# Editing a minibinder against an archaeal sulfur carrier protein

The starting design was a helical minibinder of 72 residues, modelled against the molybdopterin synthase sulfur carrier subunit from Nitrososphaerota.

Target sequence: MKVTVKAFATLRNVFNGRAIVELNLPEGASLEDLIKRLEERFGFEIRSPKSGELDPTIKILINGREAIYLDGLKTRLKDGDVIAFIPPVGGG

Starting binder: PLTEEERQVAEIILEILEDDGDREEVETVFEIFARQNADNPRLVRFTRFLKRVFKTGGPETLKRALKRMLSQ

Backbone model:
């Protein structure tokens, strides 16, 4: 299956300056599988090295909906899904 | 002039819109930024302003406004 990944602002540097990347994944792949592929291929680091859990300051949208309101990292992806990584704003 | 946080918001929204931004995606991002910065009233007001421009003038109007703001 093929998915579209978008990265914005400072996260885009990981994709060699590209805002949008298409990736092929096995059927039934999860968001976690996508993140592992991005880490391997691009050095994209969004998980806590301590726990392996999703960095809470980076928000992930699947087709415009936050993954945290779906199944988080276990959310299963479908052919044609659009995954957006939204960096934190502010920080006080 | 924009604060650094306001510039960050403007840049991200503009990138989404230039990518033929899904209305749902843009709306969700406005909600995320407001939630993340609830203790920064200036940034929340800025985010609401952009959302109002988007709702009244559509994506093209908001894109033009953002480009002008960021070029300053």

The binder lay against the target with its first two helices. On helix 1, Q8 and V9 touched target V89, I12 met target A9 and P87, and E15 and I16 rested on target F8, with E15 also forming a salt bridge to target R12. On helix 2, T28, V29 and F33 covered the target's hydrophobic L61, I86 and V89, while E25 and R35 paired with target K6 and E66.

All structures and binding outcomes here were computed, and none was measured. Each trial applied its edits to the incumbent, the best design up to that point.

## Trial 1: E15->W and R35->Y

With E15->W and R35->Y, the design was predicted to bind worse. Aromatic rings replaced the charges that had paired with target R12 and E66. The model could not place this binder reliably, so the rings' contacts were unknown, and neither edit was kept.

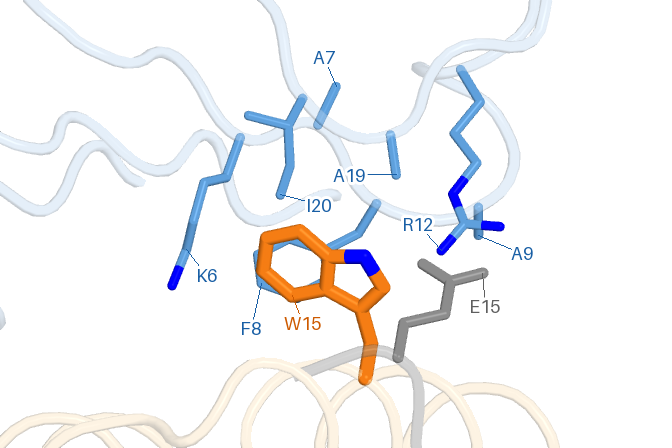
E15->W near target F8, A9 and R12, with the old side chain gray, the new one orange and target residues blue. The close-ups each come from a single predicted structure, whose polar contacts are dashed; the description keeps to bonds found in a majority of the models.

## Trial 2: E24->Y and Q36->L

The pair E24->Y and Q36->L scored below the incumbent. Binder E24 had rested on target G64, and Q36 had grazed target T57, K59, P88 and V89. Again no dependable binding arrangement emerged, leaving the cause unclear.

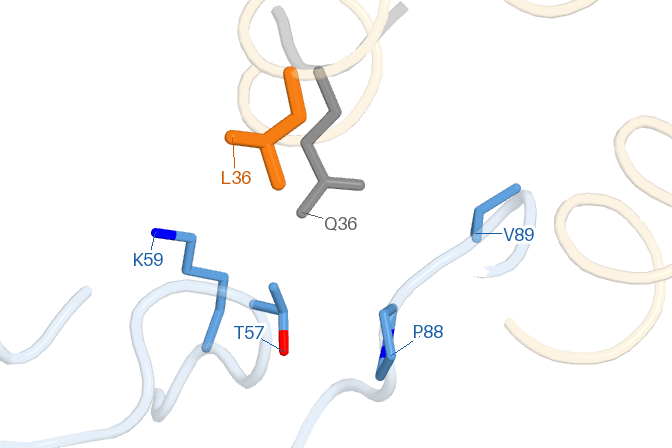
Q36->L near target T57, K59, P88 and V89.

## Trial 3: E15->K and E24->N

E15->K with E24->N was predicted to be harmless, though no gain. Lysine still lay against target F8 and R12, but lost the hydrogen bond to target A9's backbone and put a positive charge beside the arginine. Binder N24 only brushed target G64. Tolerance of a charge reversal suggested that the R12 salt bridge was dispensable. The incumbent stayed.

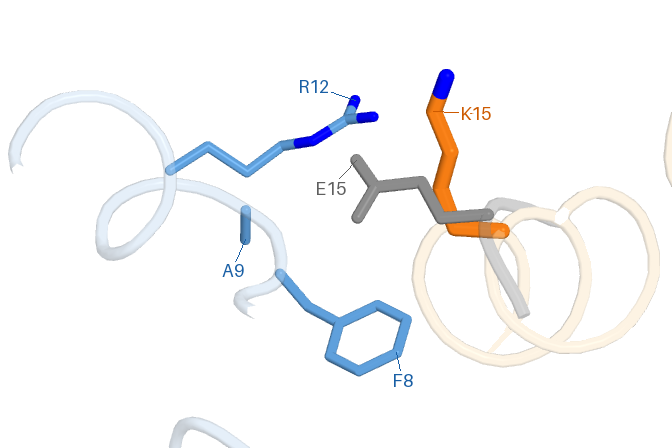
E15->K beside target F8, A9 and R12.

## Trial 4: E24->L and Q36->E

The modelled interface improved with E24->L and Q36->E. Leucine kept the contact with target G64, offering a nonpolar surface in place of an acid. Where glutamine had been only loosely engaged, E36 settled against target K59 and formed a salt bridge, plausibly offsetting the nearby positive charge of binder R35. Binder N37 lost its hydrogen bond to target V89's backbone. Both edits were carried forward, their separate contributions unknown.

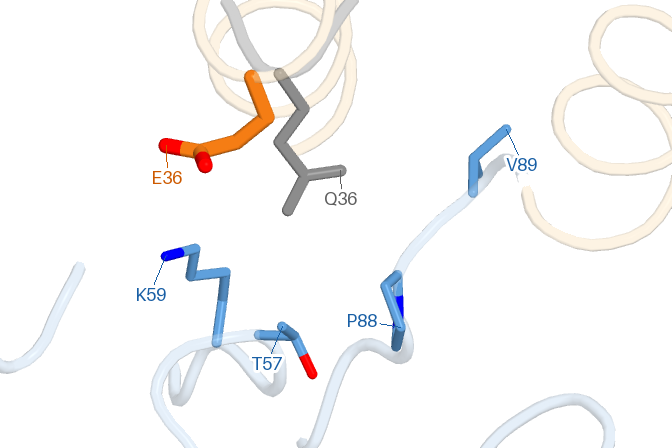
Q36->E with target K59 and nearby T57, P88 and V89.

## Trial 5: E4->D and V9->E

E4->D and V9->E left predicted binding about level. Neither acid at position 4 had a lasting target contact. Binder E9 touched target V89 as valine had, probably through its methylene groups, although binder Q8 stopped packing there. The edits were not adopted.

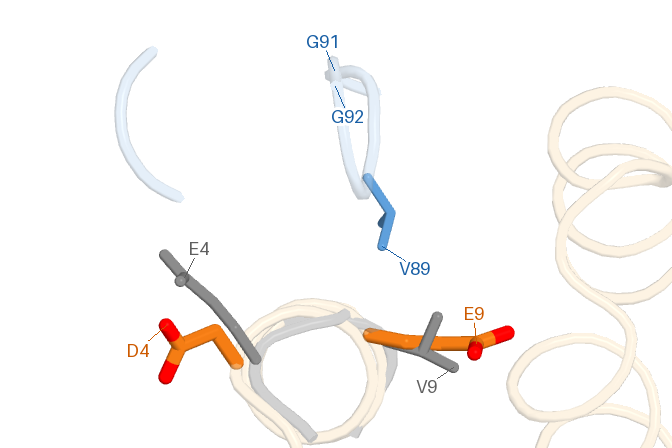
V9->E and E4->D, shown with target V89, G91 and G92.

## Trial 6: E15->D and E25->Q

The design carrying E15->D and E25->Q scored alongside the incumbent, which remained in place. Binder E15 had by then held only its hydrogen bond to target A9; aspartate kept it and added contact with target F8 and a salt bridge to R12. Binder Q25 gave up the salt bridge to target K6, while binder R35 gained a hydrogen bond to target Y69. Gains and losses may have cancelled.

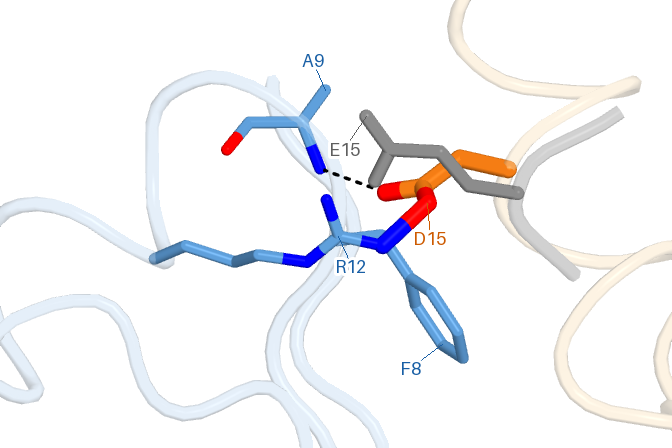
E15->D beside target F8, A9 and R12.

## Trial 7: E5->M and V9->G

Together, E5->M and V9->G were predicted to destabilize the complex. Methionine extended position 5's contact from target G90 to V89, but glycine hardly reached V89, and binder F33 lost target I86. Glycine removes packing surface and favors helices poorly, making it the likelier culprit, though it was not tested alone.

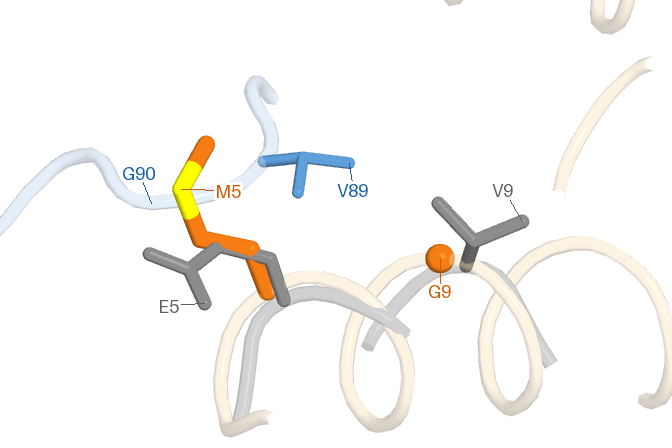
E5->M and V9->G next to target V89 and G90.

## Trial 8: E25->M and T28->N

E25->M plus T28->N made little difference to the modelled interface. Methionine exchanged the salt bridge to target K6 for packing on target F8, L61, G64 and A84. Binder N28 preserved the hydrogen bond to target G64's backbone but lost threonine's contact with L61. This largely nonpolar patch evidently accepted a hydrophobic side chain, but the incumbent held.

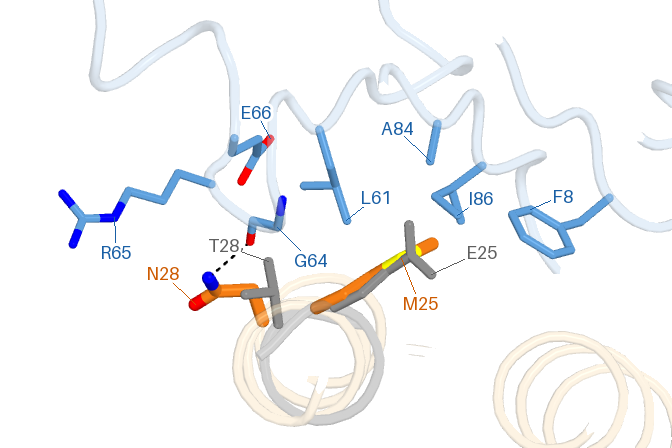
E25->M and T28->N facing target F8, L61, G64 and A84.

## Trial 9: E4->L and N37->W

The combination of E4->L and N37->W was predicted to be harmful. Position 4 stayed clear of the target. Tryptophan lay against target V89 and G90, where asparagine had made only glancing contact, but binder F33 came off target I86. The large ring may have gained peripheral contact at the expense of more central packing.

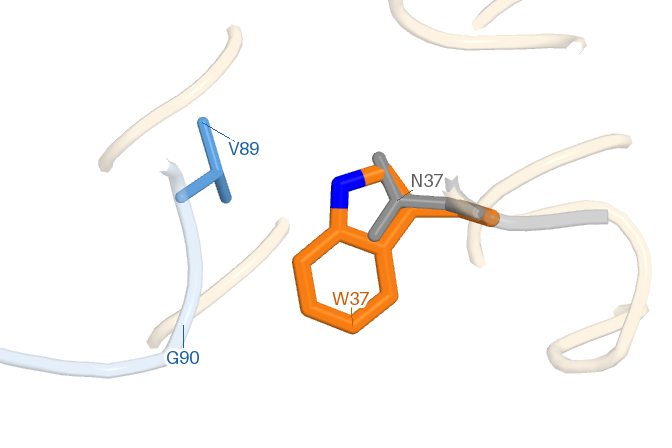
N37->W beside target V89 and G90.

## Trial 10: E25->Q and E36->N

Under E25->Q and E36->N, the modelled interface deteriorated. The salt bridges to target K6 and K59 both disappeared, and the amides merely skimmed target G64 and K59, respectively. Since E25->Q had been tolerated in trial 6, suspicion fell more on position 36, although that earlier partner edit could have masked a cost.

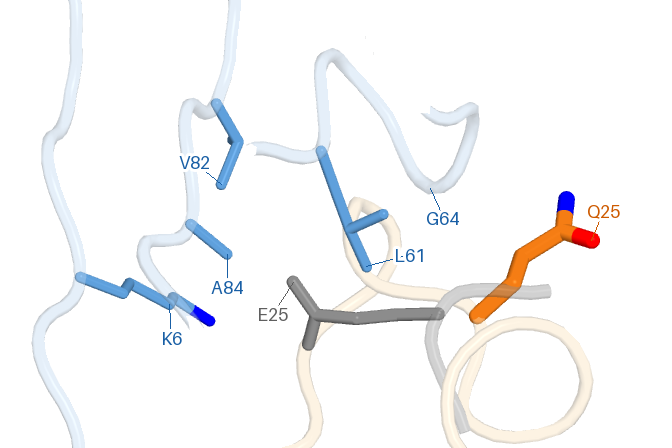
E25->Q near target K6, L61, G64 and A84.

## Trial 11: E25->L and R35->L

E25->L and R35->L scored below the incumbent. Binder L25 traded the bridge to target K6 for packing on target F8, L61 and A84, much as methionine had. Binder L35 lost steady contact altogether, removing both the attraction to target E66 and the repulsion from K59. The result hinted that arginine was useful on balance, without isolating it.

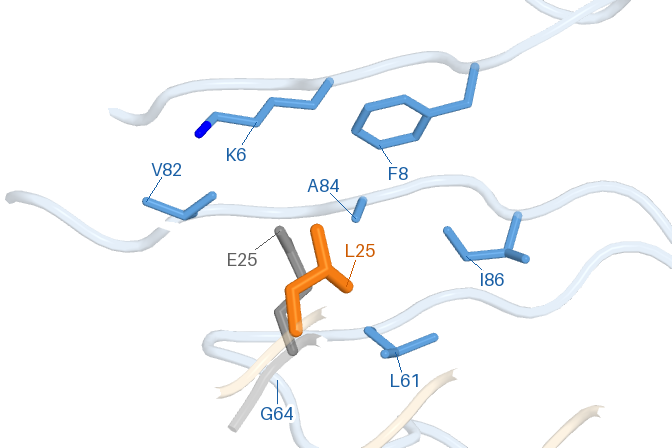
E25->L near target K6, F8, L61 and A84.

## Trial 12: I16->V and A34->I

I16->V and A34->I were predicted to stabilize the complex, and this design became the incumbent. The smaller valine still packed on target F8, while position 34 had no stable target contact before or after. Binder D19 gained a backbone hydrogen bond to target K6. A subtle shift in helix seating was possible, but the edited residues' own contacts did not explain the gain.

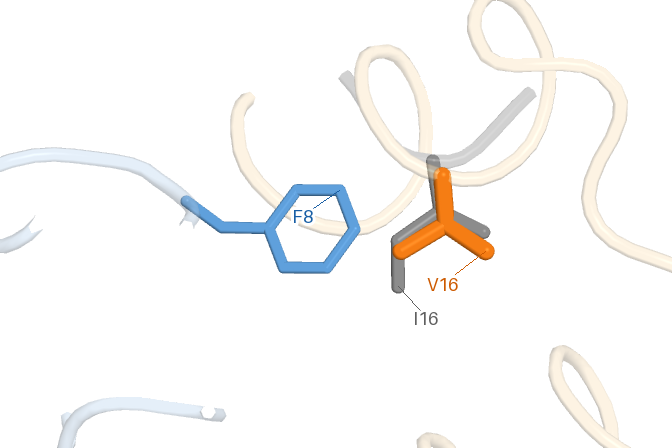
I16->V against target F8.

## Trial 13: I12->E and D19->Y

With I12->E and D19->Y, the binder was predicted to bind worse. Glutamate kept contact with target P87 but lost A9, placing a charge where isoleucine had covered nonpolar surface. Tyrosine retained the backbone bond to target K6 and packed on target F8, A19 and I20, but gave up the salt bridge to R12. Either change could have been costly.

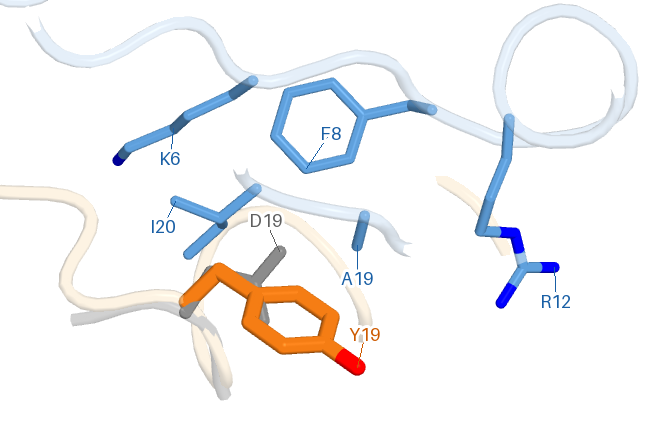
D19->Y among target K6, F8, R12, A19 and I20.

## Trial 14: E36->D and L43->Y

The modelled interface deteriorated sharply with E36->D and L43->Y. The shorter aspartate kept the salt bridge to target K59 but no longer packed against it. On helix 3, tyrosine reached target G90, whereas leucine had just brushed V89. Farther away, binder D19 swapped its backbone bond to target K6 for a salt bridge and lost target I20. The binder may have shifted, though these contacts did not fully explain so large a drop.

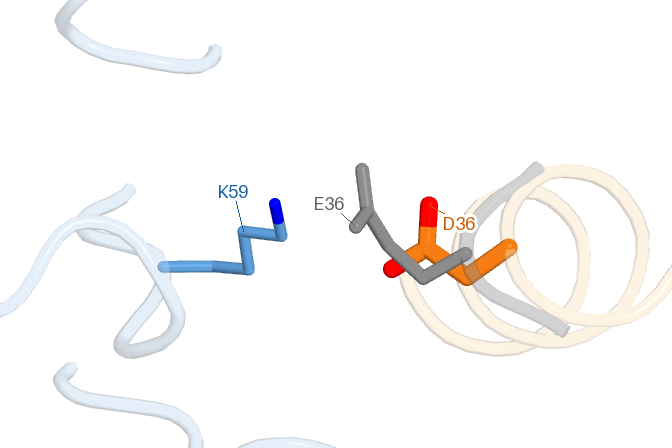
E36->D beside target K59.

## Trial 15: V16->A and D19->F

V16->A and D19->F were predicted to be roughly neutral and were not retained. Alanine still touched target F8, which binder I12 now reached too, while binder V29 lost target I86. Phenylalanine packed on target A19 and I20 without aspartate's bonds to K6 and R12. An aromatic ring could therefore be tolerated at position 19, pointing tentatively to I12->E as the problem in trial 13.

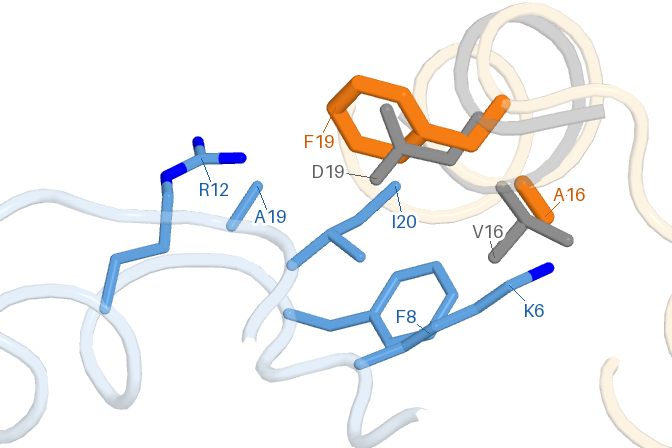
D19->F and V16->A near target K6, F8, A19 and I20.

## Trial 16: E4->R and D19->S

E4->R with D19->S scored above the incumbent and replaced it. Arginine made only marginal contact with target G90. Serine gave up the salt bridge to target R12 and the contact with I20, but kept the backbone bond to K6, added further hydrogen bonding there, and packed on target K6 and F8. A small polar side chain plausibly suited this close approach to the strand, though R4 may also have contributed.

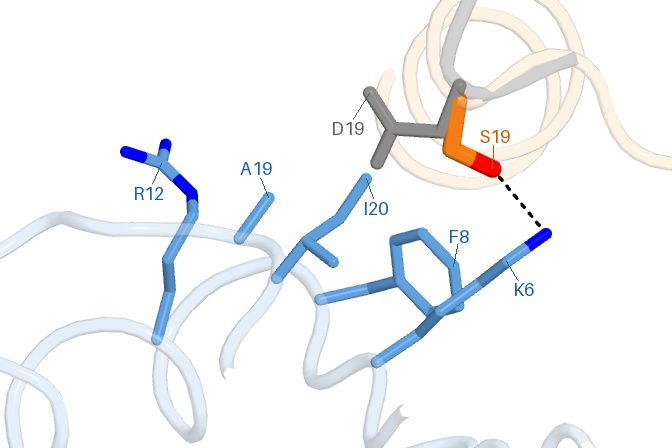
D19->S with target K6, F8, R12 and I20.

## Trial 17: E15->W and N37->F

E15->W and N37->F were predicted to destabilize the complex. Tryptophan lay against target K6, A7, F8 and I86, abandoning the bonds to A9 and R12, while phenylalanine firmed up a faint contact with target V89. Binder V16 and S19 lost target F8 as binder E11 and I12 gained it, and I12 left target A9. That reshuffling suggested that added bulk had displaced helix 1.

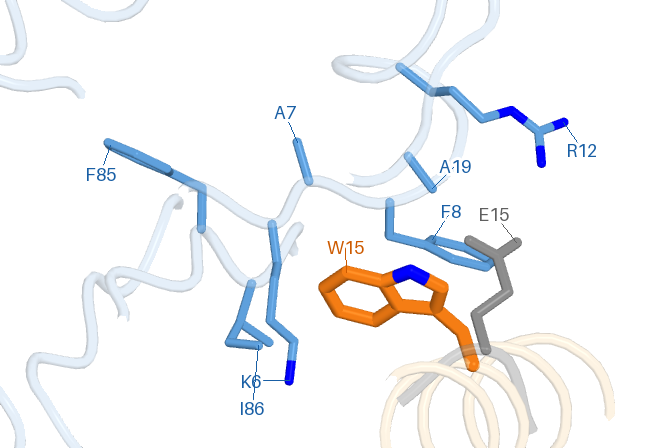
E15->W among target K6, A7, F8, R12 and I86.

## The final design

The best design came from trial 16 and carried E4->R, I16->V, D19->S, E24->L, A34->I and Q36->E. It scored far above the start, with a confidently predicted interface.

Final binder: PLTREERQVAEIILEVLESDGDRLEVETVFEIFIRENADNPRLVRFTRFLKRVFKTGGPETLKRALKRMLSQ

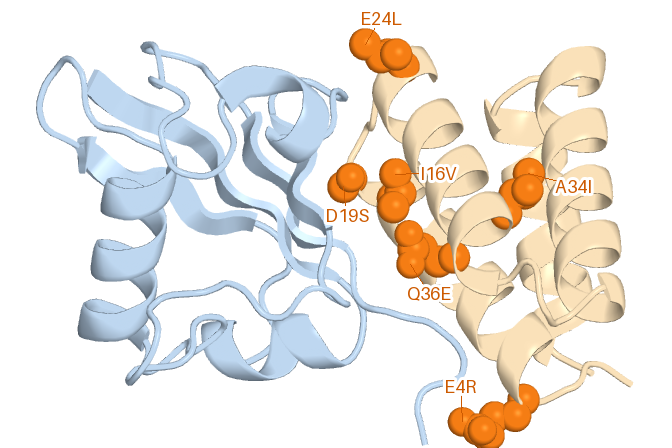
The final complex, with the target pale blue, the binder pale orange and side chains that differ from the start as orange spheres.

## What this target wants from a binder

The predictions favored nonpolar cover for target F8, A9, L61, I86, P87 and V89, supplied by binder V9, I12, V16, T28, V29 and F33. Binder V29 and F33 were never edited, so their importance rested on contacts alone. Binder Q8, E15 and T28 added hydrogen bonds to the target's backbone.

Around that core, the favored design had a small hydrogen-bonding residue at 19 for target K6, leucine at 24 against target G64, arginine at 35 for target E66, and glutamate at 36, long enough to both pack and pair with target K59. Binder positions 15 and 25 were more forgiving, each able to lose its salt bridge in some combination without a predicted net cost.

The predictions disfavored designs with large aromatics at binder positions 15, 24, 37 or 43, glycine at 9, an acid at 12, or replacements for R35 or E36. Because edits always came in pairs, these were inferences about individual positions, but extra contacts from bulky rings never brought a predicted gain.